The binder covered a surface of the Co-chaperone DjlA N-terminal domain-containing protein from Bacteroidota where hydrophobic helical side chains lay beside an acidic loop and the C-terminal tail. All structures and effects described here were predicted, and none rests on a binding measurement.

Target sequence: MKHKIKSDSYSPINDKEAWIGILYACISSDGEIGKSEIESLSRMIANKSKFNGIEIPPLCKKITEAIKSIGSKGLVDACCPLIKAEDKPTLFSMAVEIVLSDGLLEMEEQKIIEYLAKTLAMDKVLVIKIIEVMLIRNKGNLILD

Starting antibody Fv, numbered sequentially along each chain: VH: QVQLKQSDAELVKPGASVKISCKASGYWFQFHAHHWVKQKPEQGLDWIGYIYPVYNEIKYNEKFKDKVTLTADKSSSTASMHLNSLTSEDSAVYFCKRGGTKNFYWGQGTTLTVSS VL: DILMTQSHKFMSTSVGDRVSITCKASQDISNYLAWYQQKPGRSPKVLIYSATKRYTGVPDRFTGSGSGTDFTLTISNVQSEDLTDYFCQQLYSARYTFGVGTKLELK

Computed backbone of the complex, before any changes:
């Protein structure tokens, strides 16, 4: 008998949750989330008026549970439809800033950046410009390069 | 998948110049340092230098700075090493390598033979 | 320059043996060290990075140890395909110096 057990699917309730879901997915590589990435996400959320009045602990709990069930790519897929077209470059920039906060662009970072850019239907020229700026900005975080 | 494909073996005369190329694929070329390494038979590996396109940064090992010029072409994703005033001491295998501390990608090597 | 010294140019061993190859840095390089295997006519293949971390696809019989100035690559249960050249490289600072290599040979 082939019977797919219907589990709870994740649906963000609004674009604010969708933003946080995407940013969280970008810092949660399979297995580990770095302390510096969590701190960067927390600072980014705290500094944006968009997130004023949001009860952060319940959202983080919901998103943490969702990522365990559907993974990082599943979370991005679920959240991207709620992102307004005019906000996509801003959200992408914020995601790249967090992902490249240590100044390193390895294959893990490239994979999630490429996936998000594709899912947001980002202009390829703009994607390259954003990555370039973030690497230039974070050069001082490299010890050897 | 990441690949670094180097140009074919070269046989050149003393005093000539040569260009060895390294074409990258599978990653954003401009966002990584590209290193060059020399290996003579039965000898160790010598680091020549790197070019890091996003930073417009080139660094040379002092012993090679008058011998080598490094360039990069973003549009073709190609790093190149120019060697001038060739002598038999320049006969070696030359490798390109993408920089990094966790991911290690080497080209297949280019054999340079400087014949008398 | 940071000198990387491999004290033995040649080591003789047999299939099934355990062998240790050493590398000493002229100054503290923390854990910024890689070990490579190189077969004739081939490019170097990384075995160990960050002094102790096995690269993807590298068999369990290869282990790295050490930090600071003294580093060791250990090969347990040597296989015939392991009888080749091994290099260390410091990744701490520019010049990214290599050891001269150690060749494992069949006894």
């Amino acid at each position: 008998m082939k019977h797919k057990i219907k589990s709870d699917s994740y649906s963000p309730i609004n674009d604010k949750e969708a933003w946080i879901g995407i940013l969280y997915a970008c810092i949660s590589s399979d297995g580990e989330i770095g302390k510096s990435e969590i701190e960067s996400l927390s600072r980014m959320i705290a500094n944006k008026s968009k997130f004023n009045g949001i009860e952060i602990p319940p959202l983080c709990k919901k998103i943490t549970e969702a990522i365990k069930s559907i993974g990082s790519k599943g979370l991005v897929d679920a959240c991207c439809p709620l992102i307004k077209a005019e906000d996509k470059p801003t959200l992408f920039s914020m995601a790249v800033e967090i992902v490249l906060s240590d100044g390193l662009l390895e294959m893990e970072e490239q994979k999630i950046i490429e996936y998000l850019a594709k899912t947001l239907a980002m202009d390829k020229v703009l994607v390259i410009k954003i990555i370039e700026v973030m690497l230039i900005r974070n050069k001082g975080n490299l010890i050897l390069d | 998948q990441v690949q670094l494909k180097q140009s074919d073996a070269e046989l050149v005369k003393p005093g000539a110049s040569v260009k060895i190329s390294c074409k990258a694929s599978g990653y954003w070329f401009q966002f990584h340092a590209h290193h060059w390494v020399k290996q003579k038979p039965e000898q160790g590996l010598d680091w020549i230098g790197y070019i890091y396109p996003v930073y417009n940064e080139i660094k040379y090992n002092e012993k090679f700075k008058d011998k080598v010029t490094l360039t990069a072409d973003k549009s073709s994703s190609t790093a190149s090493m120019h060697l001038n005033s060739l002598t038999s001491e320049d006969s070696a295998v030359y490798f390109c390598k993408r920089g990094g501390t966790k991911n290690f990608y080497w080209g297949q090597g280019t054999t340079l033979t400087v014949s008398s | 320059d940071i000198l990387m010294t491999q004290s033995h140019k040649f080591m003789s061993t047999s299939v099934g043996d355990r062998v240790s190859i050493t590398c000493k840095a002229s100054q503290d390089i923390s854990n910024y060290l890689a070990w490579y295997q190189q077969k004739p006519g081939r490019s170097p293949k990384v075995l160990i990075y960050s002094a102790t971390k096995r690269y993807t696809g590298v068999p369990d019989r290869f282990t790295g140890s050490g930090s600071g100035t003294d580093f060791t690559l250990t090969i347990s249960n040597v296989q015939s395909e392991d009888l080749t050249d091994y290099f260390c490289q410091q990744l701490y600072s520019a010049r990214y110096t290599f050891g001269v290599g150690t060749k494992l040979e069949l006894k």

At the start, heavy-chain W28 and F31 in CDR-H1 lay against target L105, I128 and I131. Heavy-chain Y55 in CDR-H2 covered target L135 and I136, while CDR-H3 reached target E106 and M107.

## Mutant 1: heavy-chain G100D

Heavy-chain G100 only grazed target E106 and D145. With aspartate there, predicted binding was about the same, and the starting sequence remained the working design. The aspartate found no steady partner. Heavy-chain H32 gained a hydrogen bond to the backbone of target L105, perhaps offsetting a lost salt bridge between heavy-chain R98 and target E106.

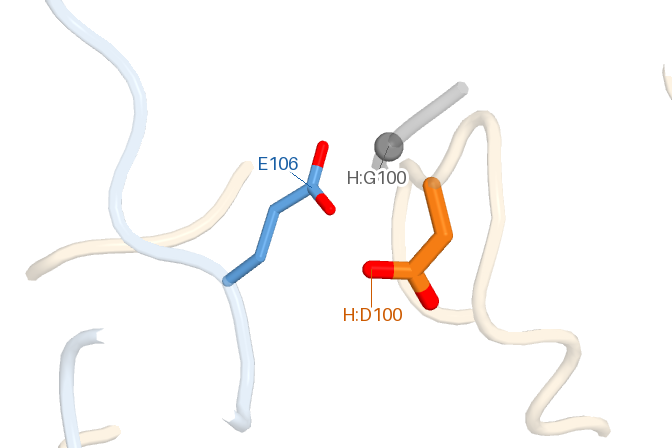
Heavy-chain G100D is shown near target E106, with the old side chain gray, the new one orange and target residues blue. The close-ups each come from a single predicted structure, whose polar contacts are dashed; only those that persist from model to model count as bonds in the text.

## Mutant 2: heavy-chain Y27F and Y55A

Heavy-chain Y27 brushed target Q110, whereas Y55 rested on target L135, I136 and K139 and hydrogen-bonded to the L135 backbone. The mutant came out far behind in the prediction. It could not be placed reliably on the target. Losing the Y55 ring was a plausible cause, although neither mutation was tested alone.

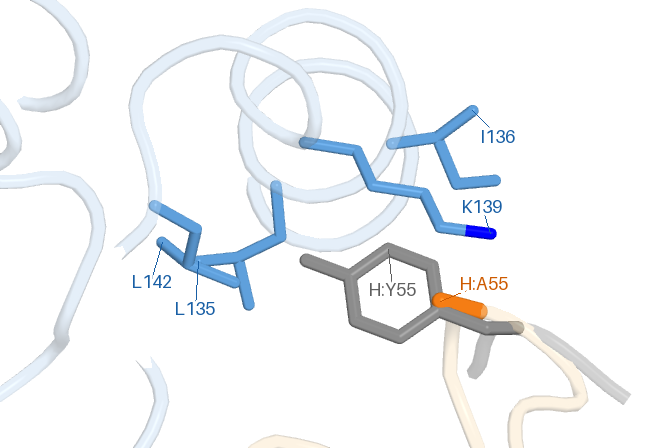
Heavy-chain Y55A is shown with target L135, I136, K139 and L142.

## Mutant 3: light-chain Y32D

Light-chain Y32 in CDR-L1 lay against target L144. Substituting aspartate weakened predicted binding. The new residue made no lasting contact, probably because a short, charged side chain is a poor partner for leucine. A new salt bridge from heavy-chain K59 to target D145 did not compensate.

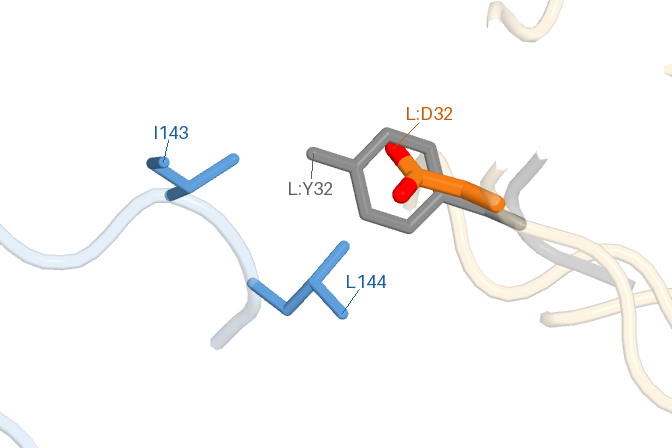
Light-chain Y32D appears beside target I143 and L144.

## Mutant 4: heavy-chain N103D and light-chain Y96L

Heavy-chain N103 hydrogen-bonded to the backbone of target M107, and light-chain Y96 in CDR-L3 scarcely reached target D145. This mutant was more likely to bind, by the model, and became the working design.

Heavy-chain D103 kept the hydrogen bond, fitted against target E106 and M107, and bonded to E106 through its own backbone. Light-chain L96 had no steady contact, but neighboring R95 met target D145. The closer fit may have outweighed both the like charges and the loss of the heavy-chain R98 salt bridge, though either mutation could have contributed.

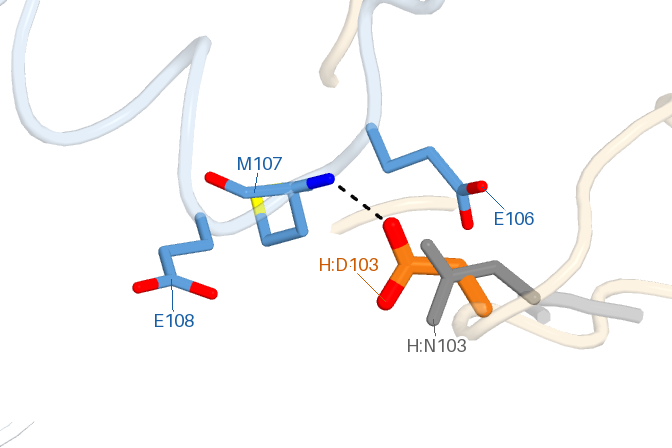
Heavy-chain N103D is shown with target E106, M107 and E108.

## Mutant 5: heavy-chain Y27D

Despite its size, heavy-chain Y27 made only glancing contact with target Q110. Predicted binding was stronger with aspartate, and the mutation was carried forward. The D27 backbone and heavy-chain H32 both hydrogen-bonded to target Q110, and the heavy-chain G100 backbone bonded to target E106. The smaller residue probably let CDR-H1 settle more favorably, despite the nearby negative charge of target E114.

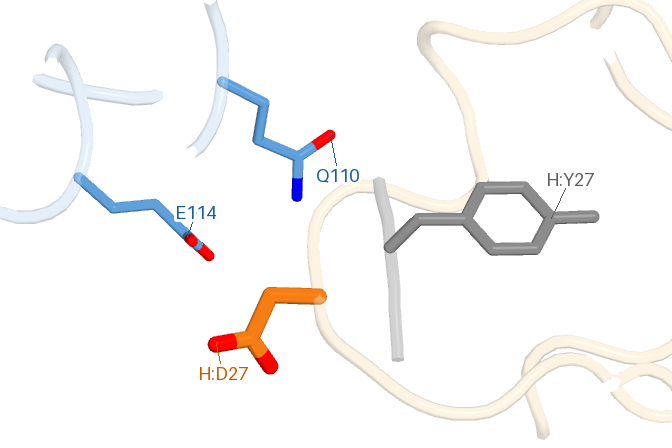
Heavy-chain Y27D appears with target Q110 and E114.

## Mutant 6: heavy-chain W28T and Y55H

Heavy-chain W28 spanned target L105, Q110, I113, E114, V127, I128 and I131, while Y55 covered target L135, I136 and K139. The mutant was expected to be a much weaker binder. Threonine retained only target L105 and histidine only K139, and the CDR-H1 hydrogen bonds to Q110 disappeared. Uncovering hydrophobic surface at both sites was the likely cost.

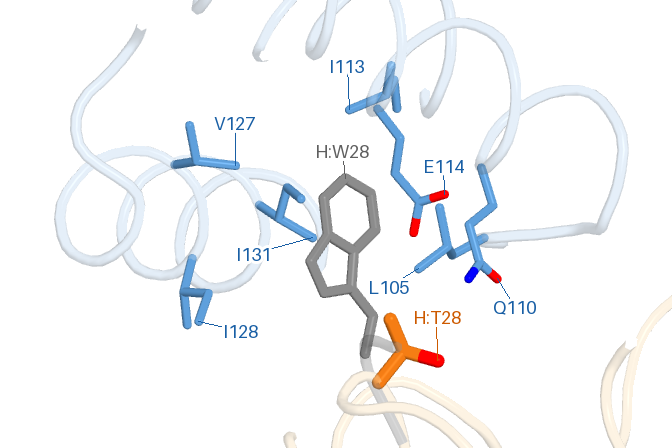
Heavy-chain W28T is shown among target residues including L105, I113, I128 and I131.

## Mutant 7: heavy-chain G100D and T101R

Heavy-chain G100 and T101 both hydrogen-bonded to target E106 through their backbones, and T101 also did so through its hydroxyl. The pair of mutations came out ahead in the prediction and entered the working design.

Both backbone bonds survived, and both new side chains touched target L142. R101 also lay along target L104 and formed a salt bridge with target D102. Heavy-chain K102 gained a salt bridge to target E108, while light-chain R95 lost one to target D145. Arginine plausibly suited this site by combining a long aliphatic stem with a positive tip. G100D alone had been neutral, but in an earlier background, so its share remained uncertain.

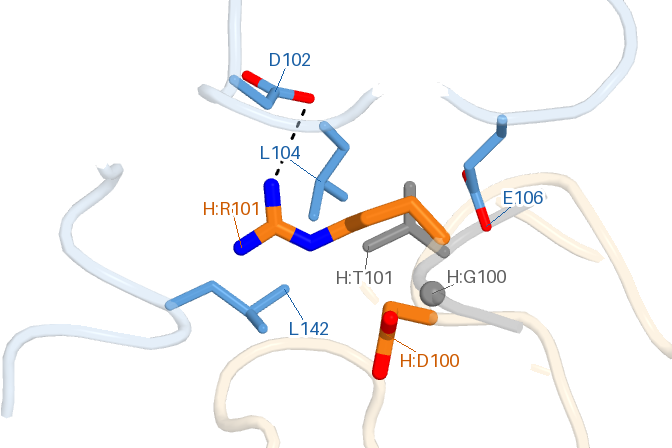
Heavy-chain T101R and G100D are shown with target D102, L104, E106 and L142.

## Mutant 8: light-chain A94G

Light-chain A94 touched target L142 and shared a backbone-to-backbone hydrogen bond with it. Glycine left predicted binding essentially unchanged and was not adopted. Its backbone bonded to target I143 instead, suggesting that the methyl group mattered little.

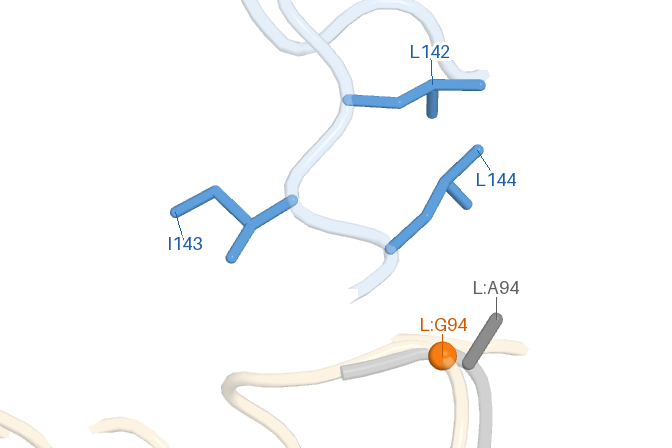
Light-chain A94G appears beside target L142, I143 and L144.

## Mutant 9: heavy-chain Y55H and R101Y

Heavy-chain Y55 contacted target L135, I136 and K139, and the R101 side chain engaged target D102, L104 and L142. By the model, this mutant was less likely to bind. Histidine lost target I136 and the hydrogen bond to L135, while Y101 kept only its backbone bond to target E106. The shorter ring, the missing positive charge or both could have been responsible.

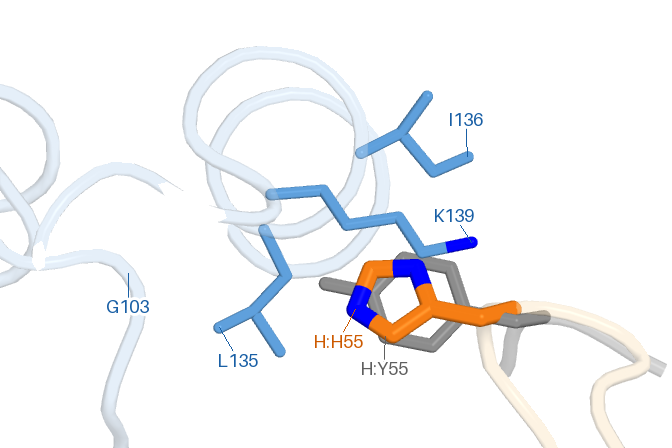
Heavy-chain Y55H is shown with target G103, L135, I136 and K139.

## Mutant 10: heavy-chain D103S

Heavy-chain D103 nestled against target E106 and M107 and hydrogen-bonded to both. Serine came out behind in the prediction. It bonded to E106 but gave up M107, and heavy-chain K102 lost its salt bridge to target E108. Holding M107 apparently mattered more than relieving charge repulsion.

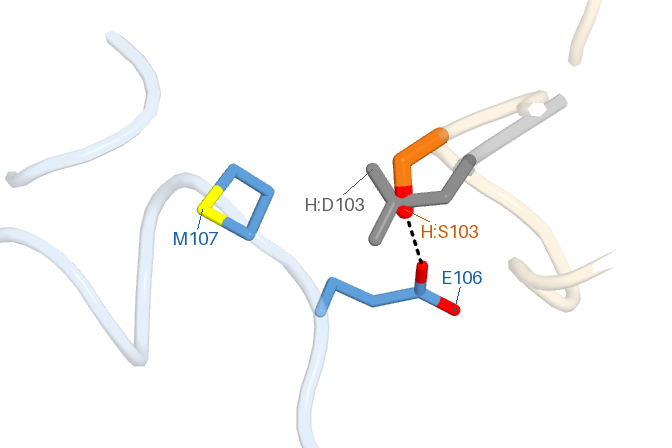
Heavy-chain D103S appears with target E106 and M107.

## Mutant 11: heavy-chain F31L and Y55L

Heavy-chain F31 sat on target L105, I128, I131, E132 and L135, adjoining the Y55 site on target L135, I136 and K139. Predicted binding was weaker with the two leucines. L31 no longer reached target I128, and L55 lost target L135, hydrogen bond included. Hydrophobicity without the reach of an aromatic ring seemed insufficient at one or both positions.

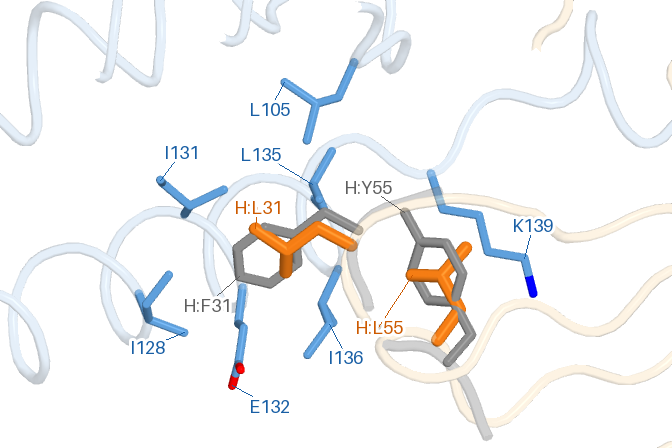
Heavy-chain F31L and Y55L are shown with target residues including L105, I128, L135 and I136.

## Mutant 12: heavy-chain R101Y and light-chain A94P

Heavy-chain R101 paired with target D102 and, like light-chain A94, touched target L142. The model expected a weaker binder from these mutations. Tyrosine lay against target L104 and I143 but could not form the salt bridge. Proline, which lacks a backbone NH, made no steady contact. Either loss could have explained the result.

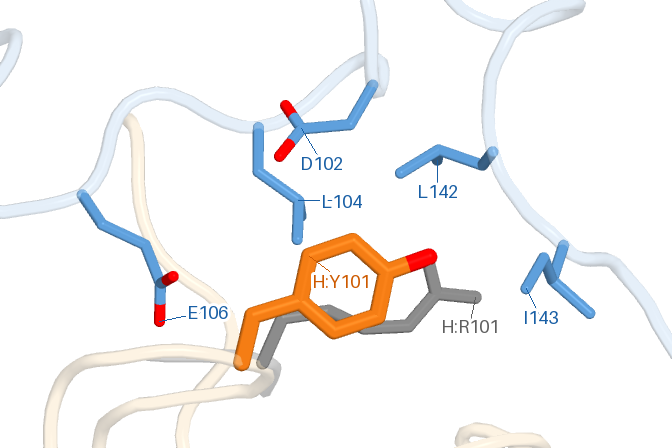
Heavy-chain R101Y appears among target D102, L104, E106, L142 and I143.

## Mutant 13: heavy-chain G99S and D100G

Heavy-chain G99 skimmed target E106, while D100 bonded to E106 through its backbone and touched target L142. The mutant fell behind the working design in the prediction. Serine found no partner, glycine hardly reached E106, and heavy-chain K102 lost a salt bridge to target E109. Moving the flexible glycine may have altered the shape of CDR-H3.

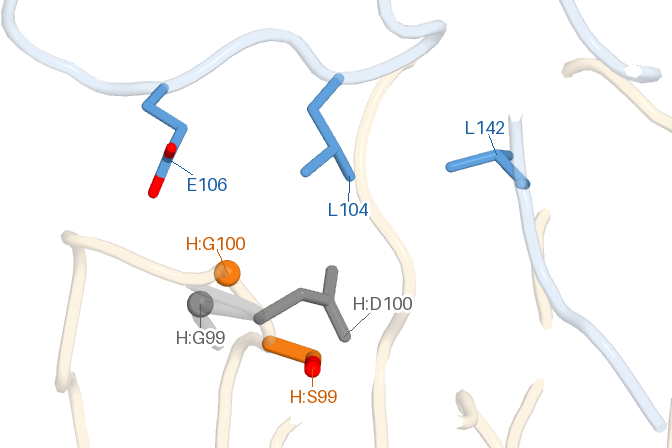
Heavy-chain D100G and G99S are shown with target L104, E106 and L142.

## Mutant 14: heavy-chain F31L and D100V

Heavy-chain F31 covered the patch that included target I128, and D100 contacted target E106 and L142. Together, the mutations weakened predicted binding. Leucine again missed I128, valine kept the backbone bond to E106 but lost L142, and heavy-chain V2 left target M107. Reduced packing was the likely cause, though it could not be assigned to one mutation.

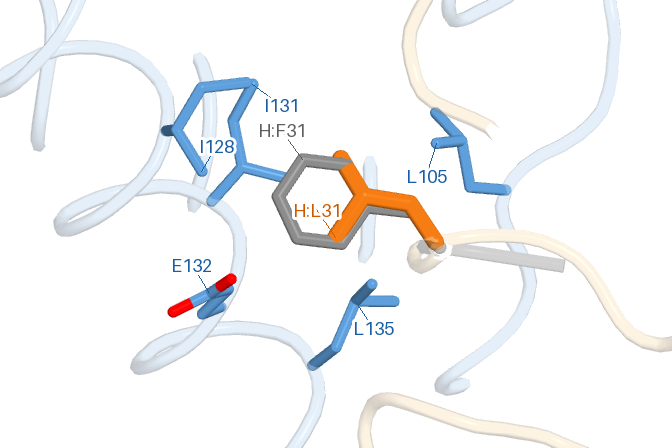
Heavy-chain F31L appears with target L105, I128, I131, E132 and L135.

## Mutant 15: heavy-chain D27Y and D103N

The heavy-chain D27 backbone bonded to target Q110, and D103 held target E106 and M107. Restoring both starting residues made the design less likely to bind, by the model. Tyrosine only brushed Q110, and asparagine kept its hydrogen bonds but no longer rested against E106. Heavy-chain H32, D100 and K102 also lost polar contacts, suggesting that one or both aspartates helped position their neighbors.

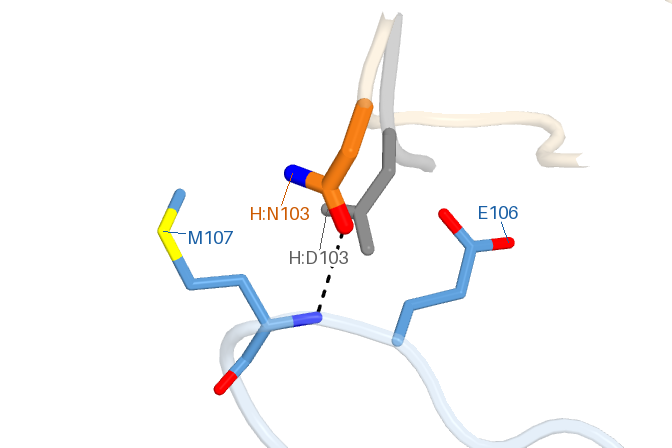
Heavy-chain D103N is shown beside target E106 and M107.

## Mutant 16: heavy-chain G99H and light-chain A94Y

Heavy-chain G99 had marginal contact with target E106, and light-chain A94 bonded to the backbone of target L142. The bulkier pair came out behind in the prediction. Histidine made no steady contact, and tyrosine traded the backbone bond for contact with target L104 and L144. Heavy-chain D100 lost its bond to target E106, and K102 its salt bridges to target E108 and E109, possibly because the added bulk displaced CDR-H3.

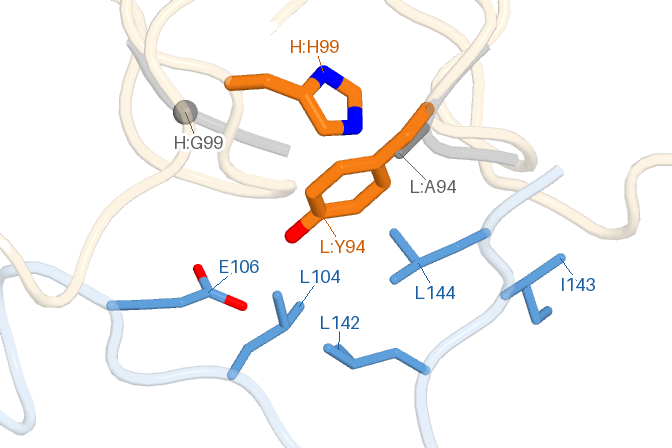
Light-chain A94Y and heavy-chain G99H appear with target residues including L104, E106, L142 and L144.

## Mutant 17: heavy-chain D27Y and A33P

Heavy-chain D27 hydrogen-bonded to target Q110, whereas A33 had no regular contact with the target. Predicted binding was far weaker after these mutations. Tyrosine again only grazed Q110, and proline stayed off the target. The losses at heavy-chain H32, D100 and K102 matched those in mutant 15, so contacts did not explain the larger drop. Proline may have strained the CDR-H1 backbone.

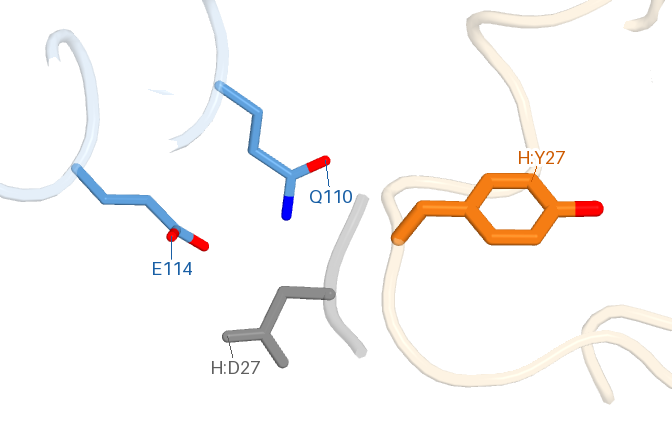
Heavy-chain D27Y is shown with target Q110 and E114.

## The final design

Mutant 7 was the best design overall and came out far ahead of the start in the prediction, with a confidently modelled interface. It carried heavy-chain Y27D, G100D, T101R and N103D, together with light-chain Y96L.

Final sequence: VH: QVQLKQSDAELVKPGASVKISCKASGDWFQFHAHHWVKQKPEQGLDWIGYIYPVYNEIKYNEKFKDKVTLTADKSSSTASMHLNSLTSEDSAVYFCKRGDRKDFYWGQGTTLTVSS VL: DILMTQSHKFMSTSVGDRVSITCKASQDISNYLAWYQQKPGRSPKVLIYSATKRYTGVPDRFTGSGSGTDFTLTISNVQSEDLTDYFCQQLYSARLTFGVGTKLELK

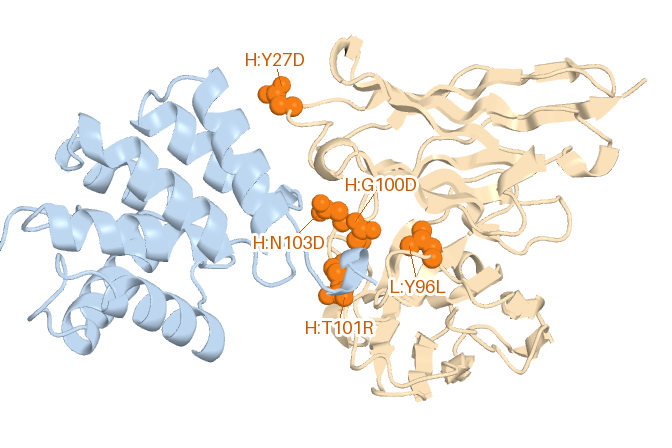
The final complex is shown with the target pale blue, the binder pale orange and the side chains that differ from the start as orange spheres.

The predictions favored large aromatic residues at heavy-chain 28, 31 and 55, covering target L105 and the hydrophobic helical surface, although these positions were changed only in double mutants. They also favored aspartate at heavy-chain 27 and 103, where hydrogen bonds to target Q110, E106 and M107 appeared to outweigh nearby like charges. In CDR-H3, the preferred arrangement had backbone bonds to target E106, with heavy-chain D100 against target L142, R101 facing target D102, and K102 facing target E108 and E109. On the light chain, tyrosine was preferred to aspartate at 32, and either alanine or glycine served at 94.

The changes to avoid, judging mostly from paired mutations, were shrinking the aromatic residues, removing the charge of heavy-chain R101, enlarging heavy-chain G99, and placing proline at heavy-chain 33 or proline or tyrosine at light-chain 94.